Researcher: How can an antibody cover greasy strand side chains while satisfying the charged residues right beside them? That is the problem posed by this site on the chaperone NapD from Motilimonas.

The target sequence is: MSEVKEVHISSLVVYTSVEHVAAVAQAIEAMPEAEIYARDDQGKLVVVIENEGKKHILNTVETINQLDHVLNTSLVYHQVEELVSQCEEAQ

The starting antibody Fv is: VH: QVQLVQSGAEVKKPGSSVKVSCKASGGSFSIRAISWVRQAPGQGLEWMGGIVLVIDMINYAQKFQGRVTITADESSAYMELSSLRSEDTAVYYCATDDPSVHTTALFYWGQGTLVTVSS VL: DIQMTQSPSTLSASVGDRVTITCRASQNIETSLAWYQQKPGKAPNLLIYKASNLHTGVPSRFSGSGSGTEFTLTISSLQPDDLATYYCQQYYLYSTFGQGTKVEVK

Modelled complex:
Amino acid sequence: MSEVKEVHISSLVVYTSVEHVAAVAQAIEAMPEAEIYARDDQGKLVVVIENEGKKHILNTVETINQLDHVLNTSLVYHQVEELVSQCEEAQ
Amino acid sequence: QVQLVQSGAEVKKPGSSVKVSCKASGGSFSIRAISWVRQAPGQGLEWMGGIVLVIDMINYAQKFQGRVTITADESSAYMELSSLRSEDTAVYYCATDDPSVHTTALFYWGQGTLVTVSS
Amino acid sequence: DIQMTQSPSTLSASVGDRVTITCRASQNIETSLAWYQQKPGKAPNLLIYKASNLHTGVPSRFSGSGSGTEFTLTISSLQPDDLATYYCQQYYLYSTFGQGTKVEVK
């Protein structure tokens, strides 16, 4: 039986101002574990984070929360997926 | 993979409203971005609006603001266009992302619904 | 709204030709750009997302490049199955499609 690794997927809402949303987005895009999924014209970003563990997700959320001009972050979705599709093996 | 099945063709009079449905199978809409795109005969694709379900974020193209209403639940999405005019005659598509890729590019498209507005 | 200007509107090419279609955004959209192929009577099909990522099952003769405001879809050697209309789409802020490029046989 193959080992199964877990991937943690979280979506969070990042609030910033209209004036600073581009800079905040650029900082988030520089993080390899994070992607901007959607944005609006009011300084709201939906960010998806993938990491191998829950502790890593929380560390990434805290890093984003500490970015210049980030007013607030809210974790709105969390899912754990097994990596069977990435590590398929004959059984 | 998700499959999107839309409601059937409709013929409407000017001034009325139409509501097109889009049912998902083989997946859930829980995190998904769902968009409505129309195409008038012989014309290009026109994004009308979309919804990001996990946070109830609804966005409308400026052209349709005030005339379009987009709603969704876990298995279905709906687009209602009011105050119909003849230039609203088009094929209306629903389309959605692939959550494993985490972008709002439109990976899966419904078959389209022809709405004809006859004056 | 972010405007997407696509060129050319119509393109005549022979099988085997290298085809290049361009798309310009009215403001920086980073890499939030997708390309679609549409054949008559059918829904569009995704070719490329994030400017350069080839969607699963799309032939490797298709490629995308660009960032910021200028983007290109390239078909390295046109095949009969590629005769279609192609659209770019920005999804950086809301969404906007280009007007389309119809690829025809010369």
């Amino acid at each position: 039986m193959s080992e199964v690794k877990e991937v943690h997927i979280s979506s969070l809402v990042v609030y910033t101002s209209v004036e600073h949303v581009a800079a905040v987005a650029q900082a988030i895009e520089a993080m390899p574990e994070a992607e901007i999924y959607a944005r609006d014209d009011q300084g709201k970003l939906v960010v998806v984070i993938e990491n191998e563990g829950k502790k890593h997700i929380l560390n990434t959320v805290e890093t984003i929360n500490q970015l210049d001009h980030v007013l607030n972050t809210s974790l709105v979705y969390h899912q754990v997926e097994e990596l069977v599709s990435q590590c398929e093996e004959a059984q | 993979q998700v499959q999107l099945v839309q409601s059937g063709a409709e013929v409407k009079k000017p001034g009325s409203s139409v509501k097109v449905s889009c049912k998902a199978s083989g997946g859930s809409f829980s995190i998904r971005a769902i968009s409505w795109v129309r195409q008038a005969p012989g014309q290009g694709l026109e994004w009308m609006g979309g919804i990001v379900l996990v946070i109830d974020m609804i966005n409308y193209a400026q052209k349709f603001q005030g005339r379009v209403t987009i709603t969704a639940d876990e298995s279905s999405a709906y687009m209602e266009l009011s105050s119909l005019r003849s230039e609203d005659t088009a094929v209306y598509y629903c389309a959605t992302d692939d959550p494993s890729v985490h972008t709002t590019a439109l990976f899966y498209w419904g078959q389209g619904t022809l709405v004809t507005v006859s004056s | 709204d972010i405007q997407m200007t696509q060129s050319p509107s119509t393109l005549s090419a022979s099988v085997g030709d290298r085809v290049t279609i361009t798309c310009r955004a009215s403001q920086n959209i980073e890499t939030s750009l997708a390309w679609y192929q549409q054949k008559p009577g059918k829904a569009p099909n995704l070719l490329i997302y994030k400017a350069s990522n080839l969607h699963t099952g799309v032939p490797s003769r298709f490629s995308g490049s660009g960032s910021g405001t200028e983007f290109t879809l390239t078909i390295s050697s046109l095949q009969p199955d590629d005769l279609a209309t192609y659209y770019c789409q920005q999804y950086y802020l809301y969404s906007t499609f280009g007007q389309g490029t119809k690829v025809e046989v010369k």

Modeller: The structures and binding effects discussed here are all computed, not measured. Numbering runs sequentially along each chain. Residues marked heavy or light belong to the antibody, and all others to NapD. Initially, the heavy loops surround Tyr37, while light CDR3 lies along Arg39, Asp40 and Asp41. Each mutant is built on and compared with the best design so far, the incumbent.

Researcher: What does heavy D97I with light Y94H do?

Modeller: It scores below the start. Heavy Asp97 hydrogen-bonds to Tyr37, and light Tyr94 to Asp41. Isoleucine cannot make the first bond and histidine may not reach the second, but no reliable structure of the mutant supports that inference.

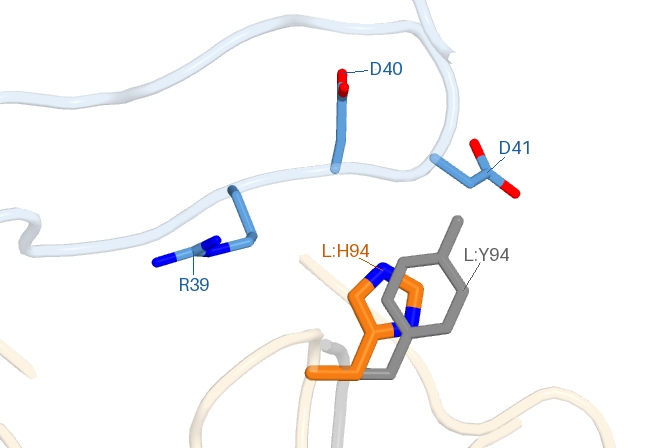
Light Y94H near Arg39, Asp40 and Asp41, with the old side chain gray, the new one orange and target residues blue. Throughout, dashed lines are the polar contacts of just the one model drawn; the text counts only contacts that most of the models share.

Researcher: And heavy R32N with light L93P?

Modeller: Predicted affinity falls sharply. Heavy Arg32 only grazes Tyr37, whereas light Leu93 rests against Arg39, Asp40 and Asp41. Proline might distort light CDR3, though the mutant's placement is too uncertain to tell.

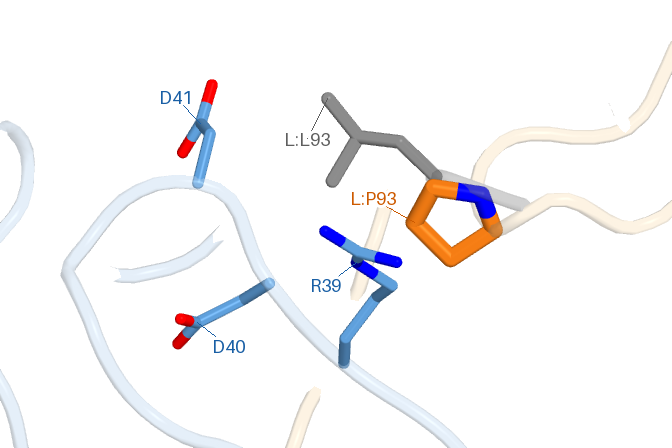
Light L93P beside target Arg39, Asp40 and Asp41.

Researcher: What about heavy V54F/I55V?

Modeller: Computed binding goes up, making this the incumbent. In CDR2, heavy Val54 touches Tyr77, while phenylalanine there reaches Ser11, Tyr37 and Val46. The smaller heavy Val55 keeps Val13 but gives up Val76, and heavy Met57 gains Arg39 and Val46. The ring plausibly covers the strands better, although the two mutations are not separated.

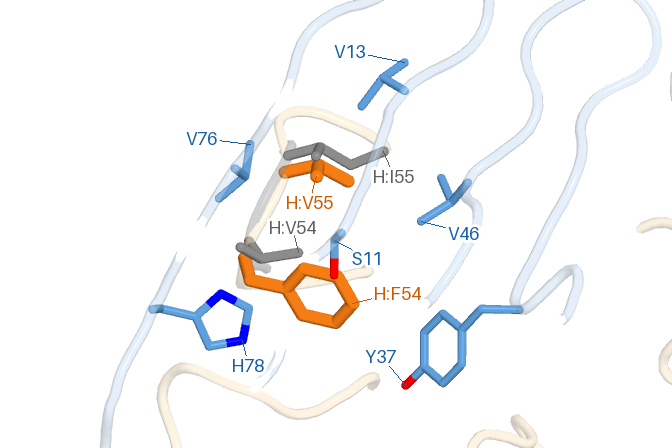
Heavy V54F/I55V near target Ser11, Val13, Tyr37 and Val46, with the old binder laid onto the new pose.

Researcher: How does light Y92G/Y94H fare?

Modeller: It is expected to be a weaker binder. Light Tyr92 lies against Arg39 and hydrogen-bonds to it through both backbone and side chain; glycine keeps no lasting contact. Light His94 merely brushes Asp41, losing tyrosine's bonds there. Either loss could matter.

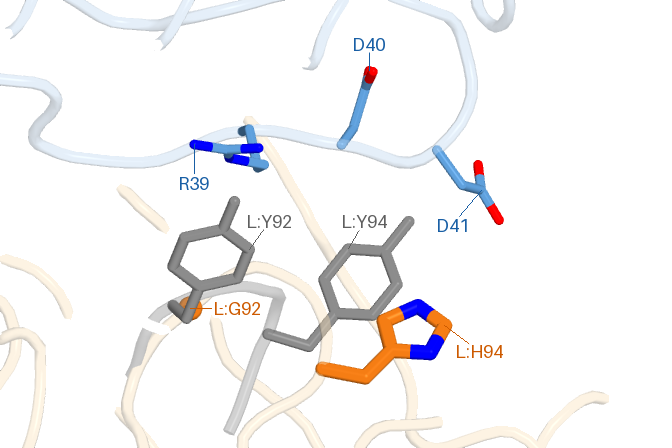
Light Y92G/Y94H beside target Arg39, Asp40 and Asp41.

Researcher: And heavy F54S/T103M?

Modeller: This scores far below the incumbent. Serine is too small to replace the ring against Ser11, Tyr37 and Val46, while heavy Thr103 only skims Tyr37. Lost packing is a reasonable guess, but the mutant has no dependable pose.

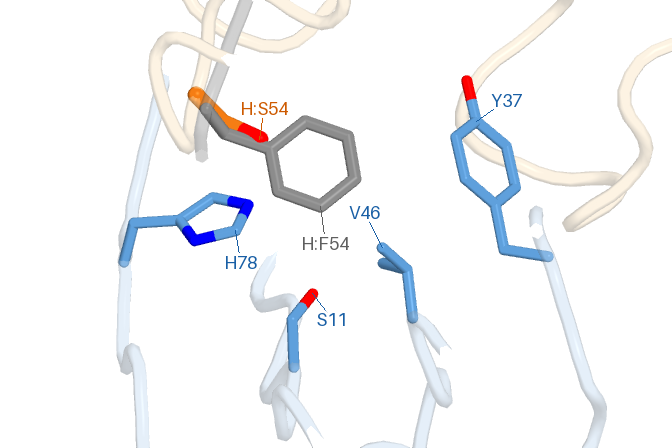
Heavy F54S laid onto the earlier design's pose, near target Ser11, Tyr37, Val46 and His78.

Researcher: What happens with heavy H102R and light Y94I?

Modeller: Predicted affinity rises, and both are carried forward. In CDR3, heavy Arg102 touches Glu35 and Val48, as histidine does, while light Ile94 loses the hydrogen bonds to Asp41. Those contacts do not explain the gain. Additions elsewhere may contribute: heavy Ile31 meets Val7, heavy Met57 meets Asp40, and the backbone of heavy Phe54 bonds to His78.

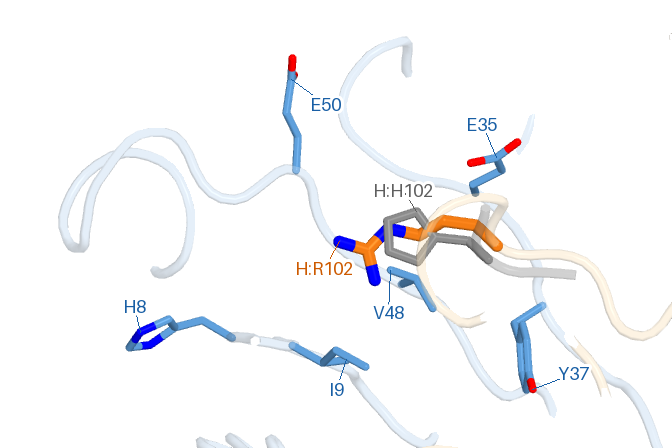
Heavy H102R among target Glu35, Tyr37, Val48 and Glu50.

Researcher: What about heavy V52I/T104L with light S32F/I94Y?

Modeller: It is expected to be a stronger binder and becomes the incumbent. Heavy Ile52 stays on Tyr37, and heavy Leu104 extends from Tyr37 to Ala38. In CDR1, light Phe32 reaches Ile36, where serine has no steady partner. Light Tyr94 recovers its packing and its bonds to Asp41. Together these seem to outweigh the losses, which include hydrogen bonds from heavy Ala33 to Tyr37 and heavy Asn59 to Arg39.

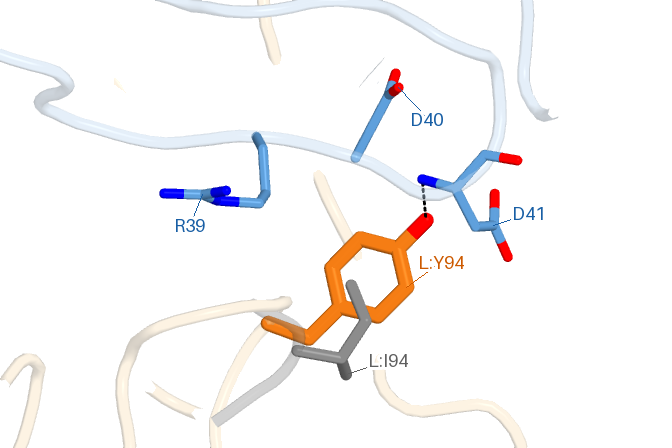
Light I94Y beside target Arg39, Asp40 and Asp41.

Researcher: And heavy R102T with light Y92L?

Modeller: Computed binding goes down steeply. Heavy Thr102 keeps Val48 and adds Glu35. Light Leu92 still touches Arg39, but without tyrosine's hydrogen bonds, and light Phe32 leaves Ile36. This suggests that nonpolar contact alone serves Arg39 poorly, though the heavy mutation may share the cost.

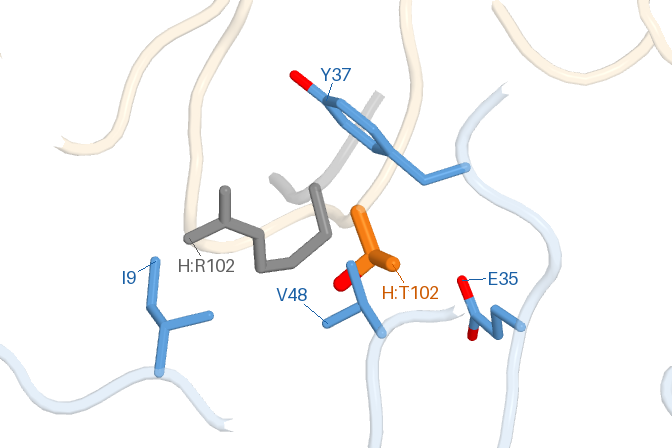
Heavy R102T near target Ile9, Glu35, Tyr37 and Val48.

Researcher: How about heavy D56N with light Y94S?

Modeller: The pair scores below the incumbent. Heavy Asn56 loses aspartate's charge and its glancing contact with Lys44. Light Ser94 no longer holds Asp40 or Asp41, probably because its hydroxyl sits on too short a side chain.

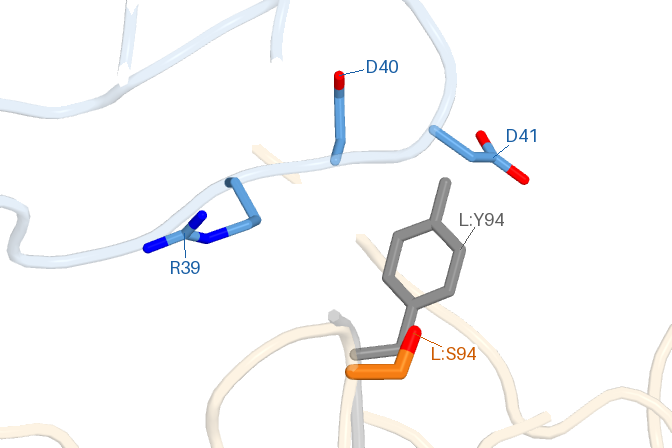
Light Y94S beside target Arg39, Asp40 and Asp41.

Researcher: What does heavy D97G/T103S do?

Modeller: Predicted affinity falls. Glycine removes the hydrogen bond from heavy Asp97 to Tyr37, while heavy Ser103 skims that tyrosine much as threonine does. The missing bond is the likelier cause, despite a regained bond from heavy Ala33 to Tyr37 and a salt bridge from heavy Arg102 to Glu50.

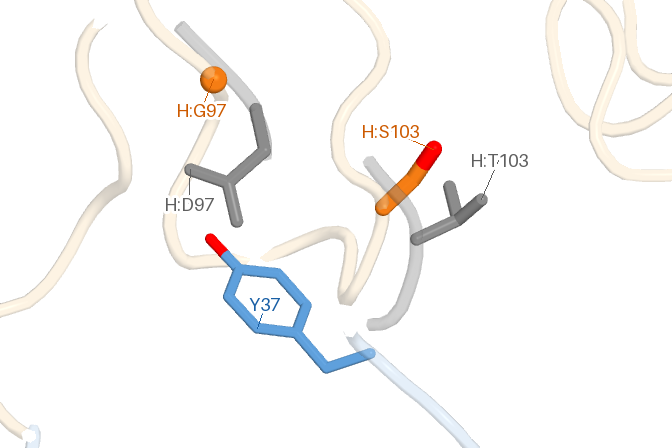
Heavy D97G/T103S beside target Tyr37.

Researcher: And heavy F54M with light F32L/Y92I/Y94G?

Modeller: That mutant is expected to be a weaker binder. Heavy Met54 retains Ser11 and Tyr37, trading His78 for Tyr77. The light chain loses its contact with Ile36 and its tyrosines' bonds to Arg39 and Asp41. New contacts from heavy Ile52 and heavy Asn59 may soften the loss.

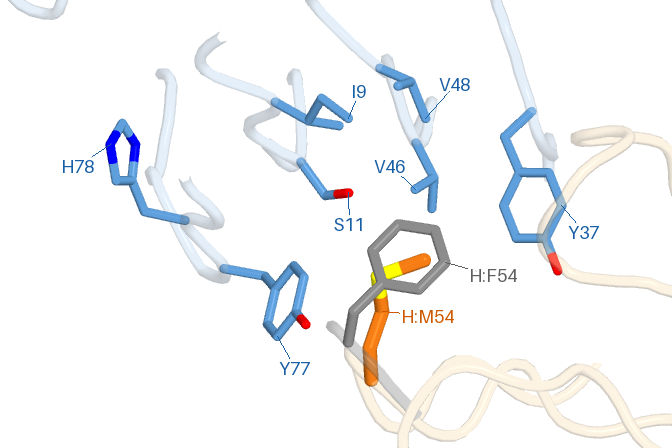
Heavy F54M among target Ser11, Tyr37, Tyr77 and His78.

Researcher: What about light L93S/Y94F?

Modeller: Computed binding goes down a long way. Light Ser93 keeps Arg39 but releases Asp40 and Asp41. Light Phe94 still lies against both aspartates, yet has no hydroxyl to bond with Asp41. This acidic loop appears to reward packing and hydrogen bonding together.

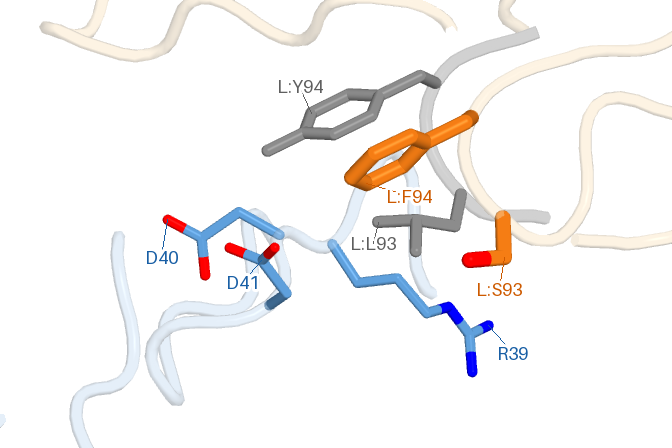
Light L93S/Y94F beside target Arg39, Asp40 and Asp41.

Researcher: How does heavy S30Y/V55R/T103V with light L93S fare?

Modeller: It scores below the incumbent, and the antibody shifts. Heavy Tyr30 gains Tyr77 and heavy Val103 stays peripheral, but heavy Arg55 abandons Val13 and Val46, a greasy patch probably ill suited to a charge. Light Ser93 again loses the aspartates, and heavy Phe54 leaves Ser11 and Tyr37, which heavy Arg32 takes up. The rearrangement obscures individual effects.

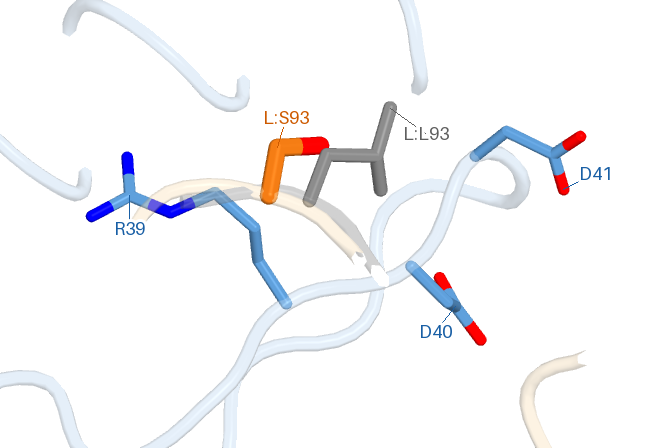
Light L93S beside target Arg39, Asp40 and Asp41.

Researcher: And heavy M57Y with light E30R?

Modeller: Predicted affinity falls markedly. Heavy Tyr57 keeps Lys44 and Val46, and exchanges methionine's packing against Arg39 and Asp40 for bonds to their backbone. Light Arg30 turns a like-charge pairing with Glu29 into a salt bridge, but sits near the positive Arg39. Meanwhile heavy Arg102 loses Val48 and light Phe32 loses Ile36. The new polar contacts may not repay those costs.

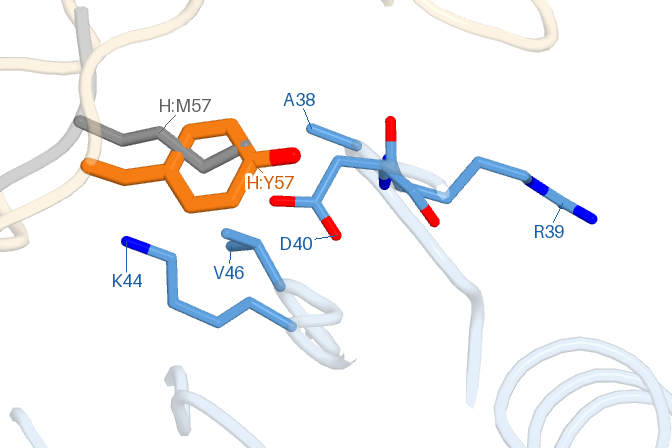
Heavy M57Y among target Ala38, Arg39, Asp40, Lys44 and Val46.

Researcher: What happens with heavy G26F and light Y92E?

Modeller: It is expected to be a much weaker binder. Heavy position 26 stays off the target with either residue. Light Glu92 forms a salt bridge with Arg39, but tyrosine's hydrogen bonds disappear and light Phe32 slips off Ile36. Opposite charge seems a poor substitute for that ring.

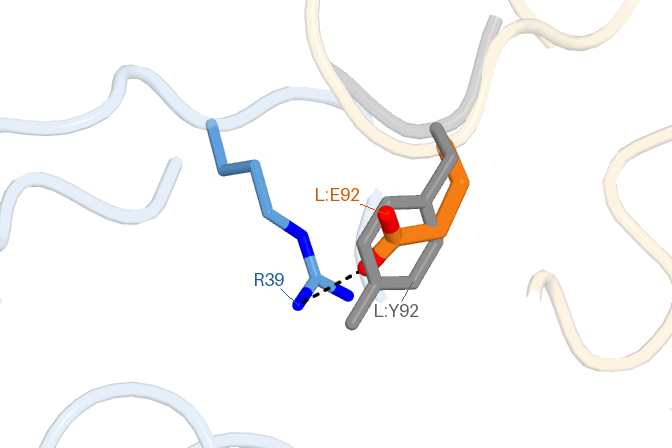
Light Y92E beside target Arg39.

Researcher: What about heavy S28T with light F32L?

Modeller: Computed binding goes down. Heavy Thr28 sits more firmly against Val80 than serine does, but light Leu32 loses Ile36 and only grazes Arg39. Leucine probably lacks phenylalanine's reach.

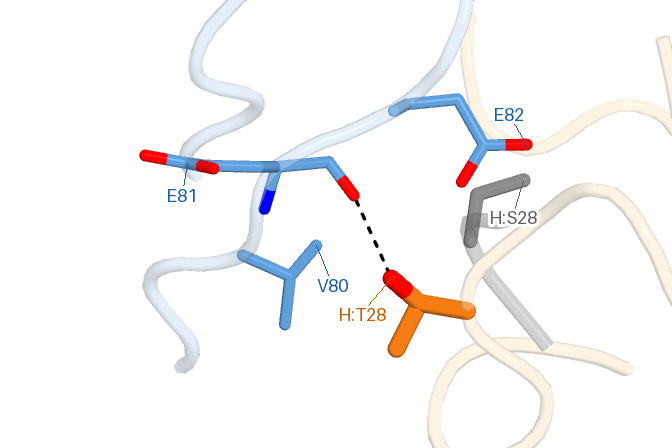
Heavy S28T near target Val80, Glu81 and Glu82.

Researcher: And heavy F54Y/D56N/N59K/D97N?

Modeller: This scores far below the incumbent. Heavy Tyr54 hydrogen-bonds to Ser11 but moves from Tyr37 and His78 to Val76 and Tyr77. Heavy Asn56 and heavy Lys59 remain marginal, and heavy Asn97 preserves the bond to Tyr37. Heavy Ile52 loses Tyr37, and light Tyr94 its bond to the Asp41 backbone. Poorer enclosure of Tyr37 may outweigh new salt bridges from heavy Arg102 to Glu35 and Glu50.

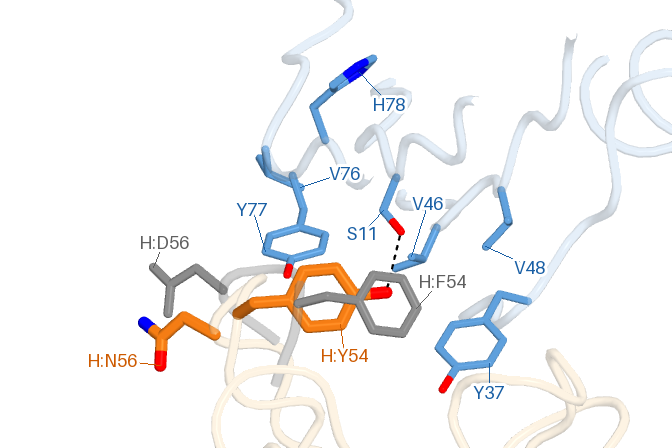
Heavy F54Y/D56N near target Ser11, Tyr37, Val76 and Tyr77.

Researcher: Which design is best overall?

Modeller: The incumbent carrying heavy V52I/V54F/I55V/H102R/T104L and light S32F, which is expected to be a far stronger binder than the start.

Its sequence is: VH: QVQLVQSGAEVKKPGSSVKVSCKASGGSFSIRAISWVRQAPGQGLEWMGGIILFVDMINYAQKFQGRVTITADESSAYMELSSLRSEDTAVYYCATDDPSVRTLALFYWGQGTLVTVSS VL: DIQMTQSPSTLSASVGDRVTITCRASQNIETFLAWYQQKPGKAPNLLIYKASNLHTGVPSRFSGSGSGTEFTLTISSLQPDDLATYYCQQYYLYSTFGQGTKVEVK

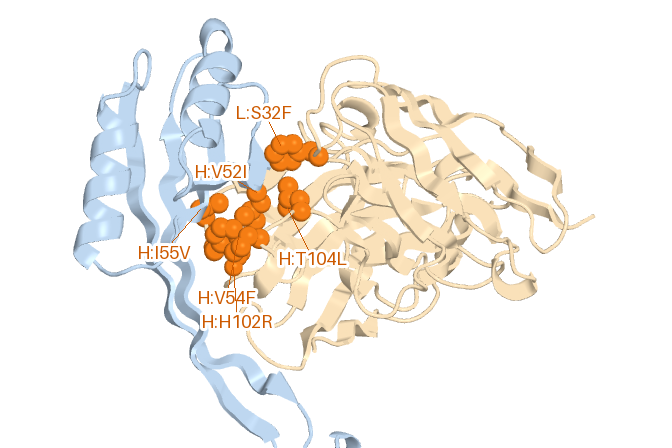
The whole final complex, with NapD pale blue, the antibody pale orange and side chains that differ from the start as orange spheres.

Researcher: So what does this target want from a binder?

Modeller: The predictions favor enclosing Tyr37 with nonpolar side chains, namely heavy Ala33, heavy Ile52, heavy Phe54 and heavy Leu104, with heavy Asp97 as its hydrogen-bond partner. Nearby, they favor a compact hydrophobe at heavy 55 for Val13 and Val46, flexible methionine at heavy 57, and heavy Arg102 lying against Val48.

On the other chain, they favor light Phe32 against Ile36, light Leu93 along Arg39 to Asp41, and tyrosines at light 92 and 94, which both pack and hydrogen-bond. The preference at light 94 is not absolute, since one improved mutant carries isoleucine there.

Because the mutations come in groups, these assignments remain inferences. The predictions argue against shrinking the contacting rings, putting proline or serine at light 93, placing charge on the valine patch, and gaining salt bridges at the expense of packing.